The target is a helix-turn-helix protein from Vibrio.

Target sequence: MTKKELHIYLMKEIMNTFSLIPKKAKQKEIAKILGISQPRVSELSRPEEFHYKFSIDKLLSLMEILNLQTSMKVLKGNSRKEVRKQIEELRGE

Starting nanobody, numbered sequentially along the chain: EVQLVESGGGLVQAGGSLRLSCVASGIFFFTGIYAWYRQPPGNERDWVATIFLELILYADSVKGRFTVSRDNAKNTLYLQMNSLEPEDTATYYCWDIRKPIWGQGTLVTVSS

Predicted structure:
Amino acid sequence: MTKKELHIYLMKEIMNTFSLIPKKAKQKEIAKILGISQPRVSELSRPEEFHYKFSIDKLLSLMEILNLQTSMKVLKGNSRKEVRKQIEELRGE
Amino acid sequence: EVQLVESGGGLVQAGGSLRLSCVASGIFFFTGIYAWYRQPPGNERDWVATIFLELILYADSVKGRFTVSRDNAKNTLYLQMNSLEPEDTATYYCWDIRKPIWGQGTLVTVSS
């Protein structure tokens, strides 16, 4: 998983929390919950475009507000094939 | 694991009021995403309201008549139902959206 892919993944998980609510929450309401501005929520909703605007530290702080938990596994395989296979399993590919 | 138990249902006349309670057990109640659903007789469950931190959302059919609140010290959600109509007759459920388990619910019957 590249740094870009990790940013995009975390931004999607943050916004997915609000998609669980049957009625679509307005961006200003999401902004109030996350403690950020409404334009920042708009950027969160477009991770492929705005991933570079959010540090990992910031994304983890937002996940903490939402009580989202992460686990990470650092792969130390003996071959590039083993590393690639494990990355694909973590991505669900 | 969070367990949710609904209570406060009963028979009420149209135009009346009723307050439902949902008692939660377990950890992380403050940060949970909780919802009220209702299932009219012979029909599928309909979303009524959601509470998540400061965010409270209502279905259009109940907006202005129903109010959700919570008491974190008692791990309890409330649904205050005012100006009840016969169409509000249903079994009411509280639900943790991140959990797949429904409780027994509490029956509300609104007579004309």

All structures and binding effects described here are computed predictions, not experimental findings.

The first variant combined T50W and L57Y in CDR2, and the modelled interaction got weaker. In the starting design, T50 rested against target I21, and L57 against target K23 and A25, all in one loop. The variant had no reliable binding pose. Two bulkier rings may have crowded this loop, though neither could be blamed individually.

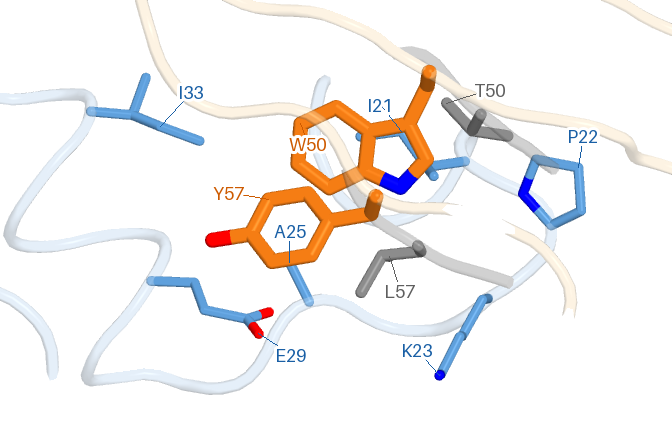
T50W and L57Y near target I21, K23 and A25, with old side chains in gray, new ones in orange and target residues in blue. Here and below, any dashes link polar atoms that lie close in one sampled model; the discussion ignores those that don't recur across predictions.

Pairing F52Q in CDR2 with I97Y in CDR3 was predicted to be deleterious. F52 had packed against target T17, F18 and L66, and I97 against target L20. No dependable pose emerged, perhaps because polar glutamine suited that largely hydrophobic patch poorly, or because tyrosine needed too much room.

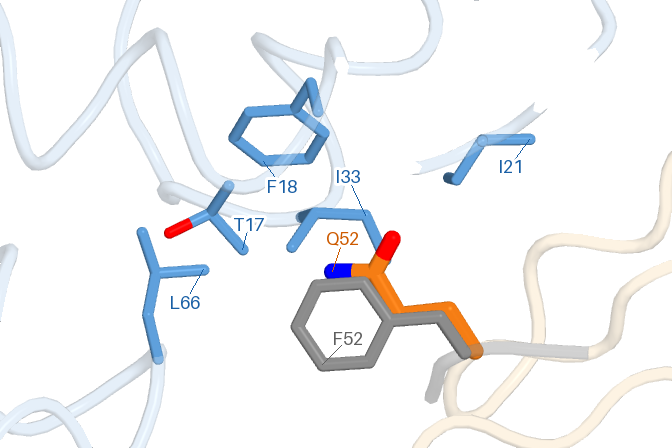
F52Q, laid onto the earlier design's pose, near target T17, F18 and L66.

I33V in CDR1 together with L55P in CDR2 was predicted to diminish binding. The binder's I33 had only grazed target T17 and I21, while L55 lay against E29 and I33 of a target helix. The variant could not be placed with confidence. Proline may have removed useful packing or distorted CDR2, but its effect was not separated from valine's.

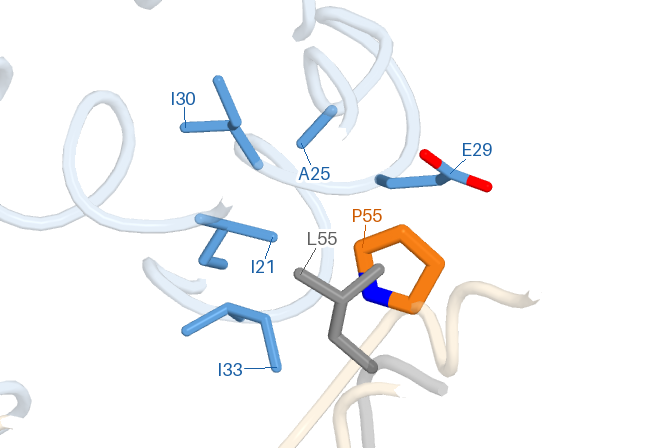
L55P, laid onto the earlier design's pose, near target E29 and I33.

The combination of F28T in CDR1 and L53F in CDR2 was predicted to be neutral. F28 had merely brushed target N67, and threonine made no lasting contact. F53 packed against target I33 as leucine had, suggesting that either hydrophobic side chain could serve there. The starting design remained the running best.

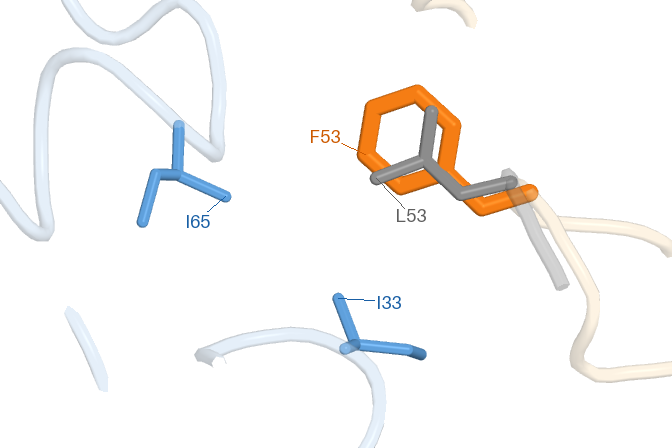
L53F beside target I33 and I65.

With L57Y alone, the modelled interaction was essentially unchanged. Tyrosine kept the contact with target A25, gave up K23, packed against I21 and E29, and hydrogen-bonded to E29. The gains may simply have balanced the loss, and the mutation was not kept.

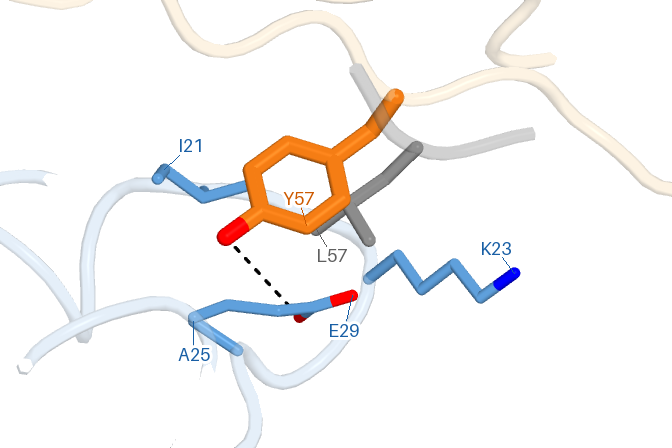
L57Y among target I21, K23, A25 and E29.

T31N in CDR1 also left predicted binding about where it was. T31 had packed against target N67 and hydrogen-bonded to it. Asparagine preserved the packing but bonded to the backbone of target E64 and I65 instead, apparently an even trade of polar partners.

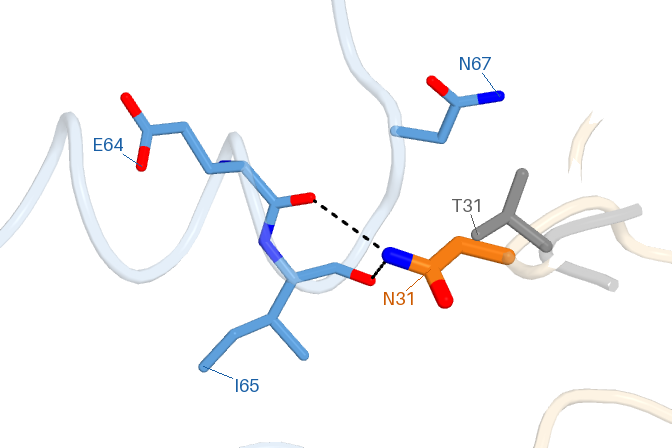
T31N near target E64, I65 and N67.

Next came F52L with I97V, and the modelled interaction got much stronger. L52 retained only F18 of phenylalanine's target partners, while V97 still packed against target L20. Elsewhere, the binder's L55 reached target F18 and its L57 reached target I21. Smaller hydrophobic side chains may have let their neighbours settle closer, although the credit belonged to the pair. This variant became the running best.

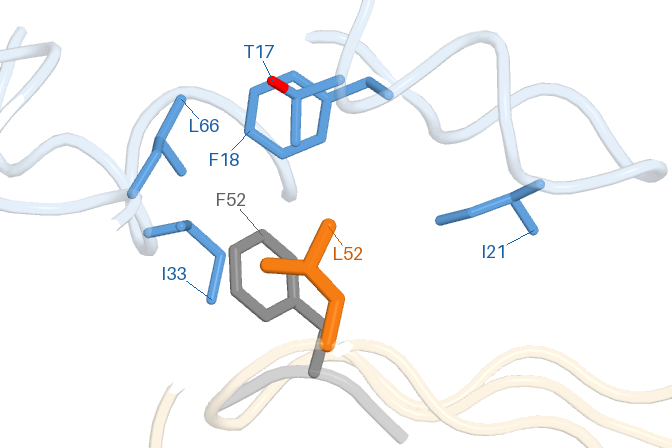
F52L near target T17, F18 and L66.

On that background, L57I was predicted to be neutral. Isoleucine held leucine's contacts with target I21 and A25 and added K23, but the binder's Y58 lost its backbone hydrogen bond to K23. These changes plausibly offset each other, and the running best stayed the same.

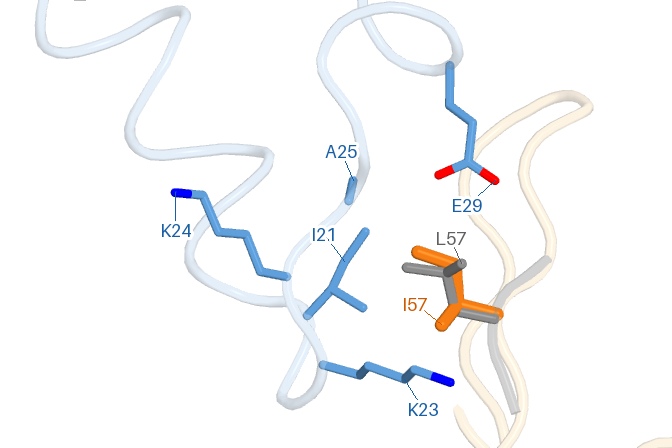
L57I beside target I21, K23 and A25.

L52M with V97R was predicted to diminish binding sharply. L52 and V97 had covered target F18 and L20, and without them no reliable pose was found. A long, charged arginine would be an awkward partner for L20, though the more flexible methionine may also have contributed.

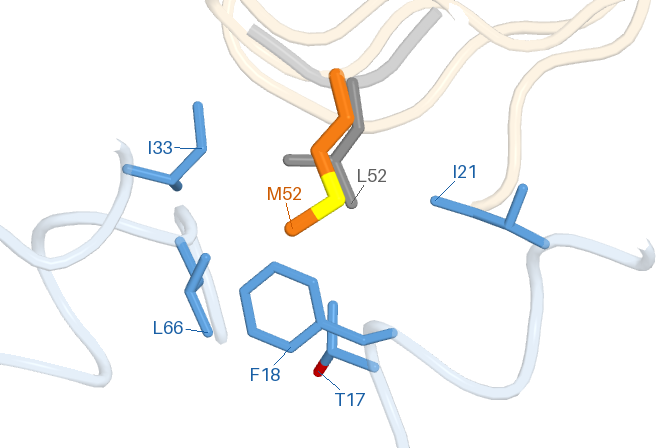
L52M near target F18 and I21.

P100K in CDR3 was predicted to be beneficial. Neither proline nor lysine touched the target consistently, but the binder's L52 gained packing against target I21. Releasing proline's backbone constraint might have helped indirectly; the contacts did not establish a cause. The mutation joined F52L and I97V in the running best.

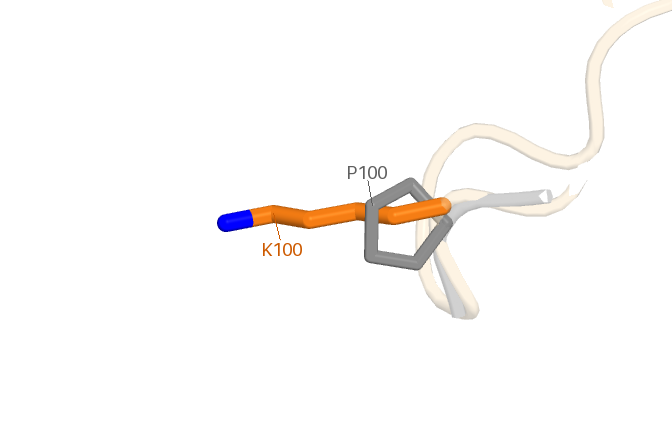
P100K, with no target residue close enough to be drawn.

When L57Y was combined with V97F, the modelled interaction got much weaker. Y57 hydrogen-bonded to target E29 and kept I21 and A25, but lost K23. F97 still packed against target L20. Other contacts even appeared, including a hydrogen bond from the binder's R98 to the backbone of target N67. The contacts therefore explained little, though the rings may have fitted less comfortably than the aliphatic side chains they replaced.

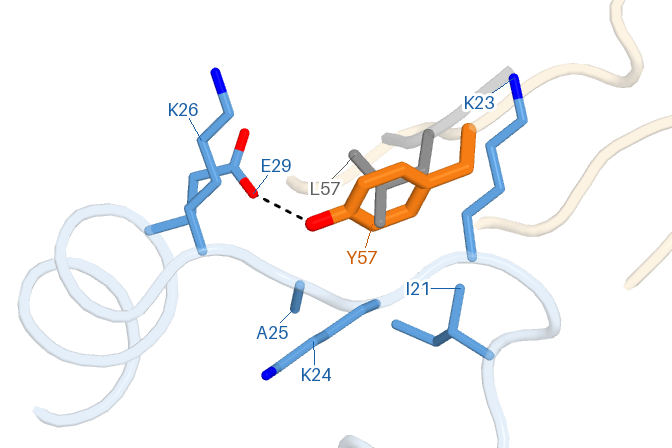
L57Y near target I21, K23, A25 and E29.

A large drop in predicted binding followed I33P with L53M. Proline lost the binder's faint contacts with target T17 and L20, while M53 kept target I33 and added I65. The binder's L52 gained target T17 and its R98 gained target L68, but its L55 lost F18. Proline, which lacks a backbone amide hydrogen, may have disturbed the end of CDR1, although this pair could not show that.

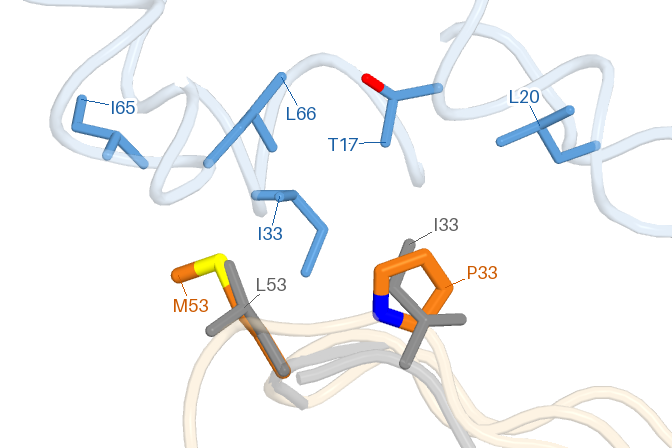
L53M and I33P near target T17, L20, I33 and I65.

L57Y by itself, now on the running best, was predicted to be deleterious. Tyrosine retained packing against target I21, K23 and A25 and added hydrogen bonds to E29 and the backbone of K26, so lost contacts could not account for the result. The same mutation had been neutral in the starting design, suggesting that its fit depended on the surrounding residues. The steeper fall alongside V97F also implied that F97 had carried a cost in that pair.

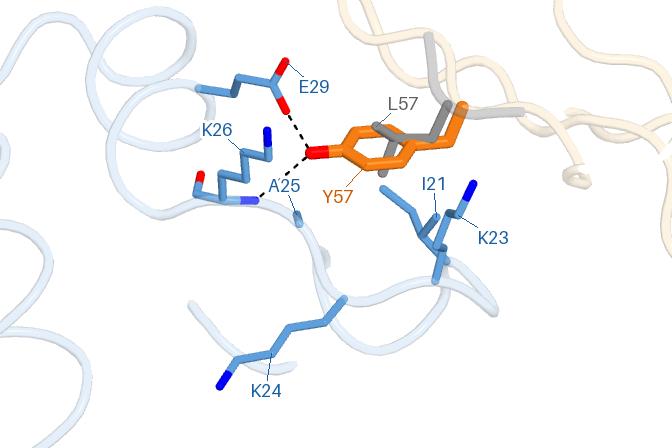
L57Y with target I21, K23, A25, K26 and E29.

I33F in the binder made no appreciable difference to the modelled interaction. Where isoleucine had skimmed target T17 and L20, phenylalanine packed against both and against I21. However, the binder's T31 lost its hydrogen bond and packing with target N67, and L52 lost target I21. The ring seemed to gain contacts at its neighbours' expense and was not retained.

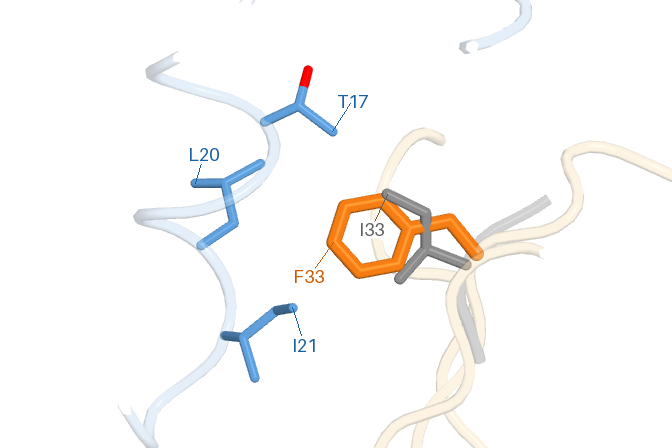
The binder's I33F beside target T17, L20 and I21.

G32V in CDR1 together with L57I was predicted to boost binding. Glycine had made no steady contact, whereas V32 packed against target L66, and I57 kept leucine's partners, target I21, K23 and A25. The binder's F30 gained a backbone hydrogen bond to target N67, while R98 hydrogen-bonded to target T17 and L52 packed against it. In exchange, the binder's T31 lost N67 and its L55 lost F18. L57I's earlier neutrality made valine's new hydrophobic contact a plausible source of the gain, but G32V was never tested alone. Both mutations entered the running best.

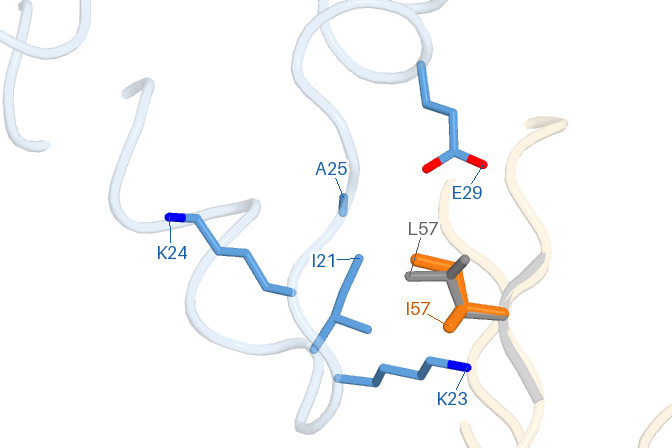
L57I against target I21, K23 and A25.

I33V with L52I made the modelled interaction much weaker. V33 grazed only target T17, losing isoleucine's light touch on L20 and I21, while I52 kept leucine's partners, target T17, F18 and I21. Packing was gained elsewhere, including the binder's W47 against target I21, so the contacts gave no clear explanation. Isoleucine's branching close to the backbone may have fitted poorly at position 52, but I33V had also appeared in an earlier weakened variant.

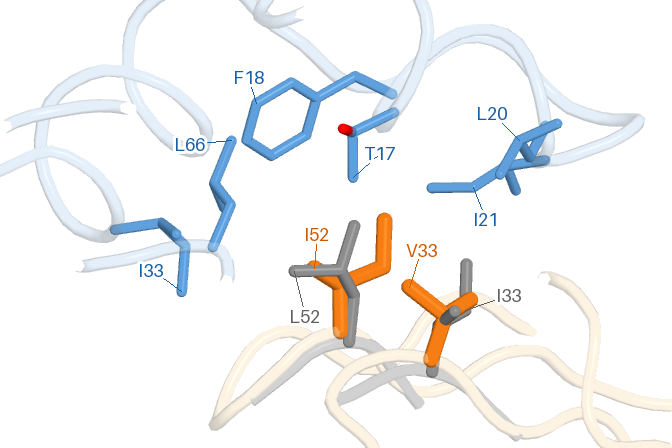
L52I and I33V near target T17, F18, L20 and I21.

The best design overall carried G32V, F52L, L57I, I97V and P100K. It had a confidently modelled interface and was predicted to bind much more strongly than the starting design.

Final sequence: EVQLVESGGGLVQAGGSLRLSCVASGIFFFTVIYAWYRQPPGNERDWVATILLELIIYADSVKGRFTVSRDNAKNTLYLQMNSLEPEDTATYYCWDVRKKIWGQGTLVTVSS

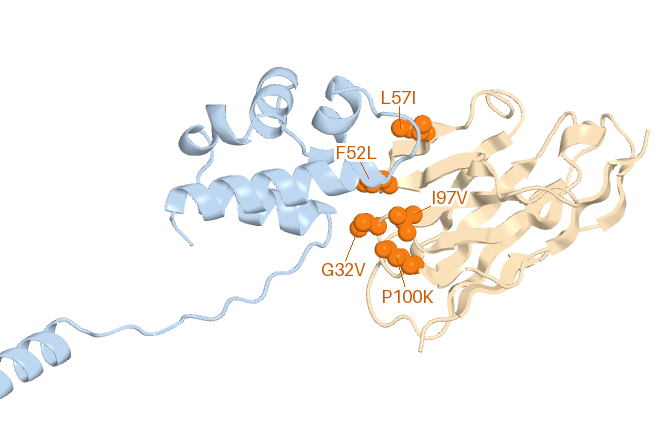
The final complex, with the target in pale blue, the binder in pale orange and side chains that differ from the start as orange spheres.

Against this target, the predictions favor a binder built around modestly sized hydrophobic side chains. In CDR2, that means leucine at 52 against target T17, F18 and I21, leucine or isoleucine at 57 along the I21 to A25 loop, and leucines at 53 and 55 against target I33, with T50 also touching target I21. Valines at binder positions 32 and 97 cover target L66 and L20. Polar contacts complete the modelled interface: the binder's R98 bonds to target T17 and the backbone of L66 and N67, its F30 backbone bonds to target N67, and framework D60 forms a salt bridge with target K23, where W47 also packs. Away from direct contact, lysine is favored over proline at binder position 100.

The predictions argue against tyrosine at binder position 57 once the surrounding residues are improved. More tentatively, since these mutations came only in pairs, they discourage large or charged residues at 97, glutamine, methionine or isoleucine at 52, tryptophan at 50, proline at 33 or 55, and valine at 33. They favor side chains that fit alongside their neighbours, as extra contacts or hydrogen bonds alone often brought no predicted gain.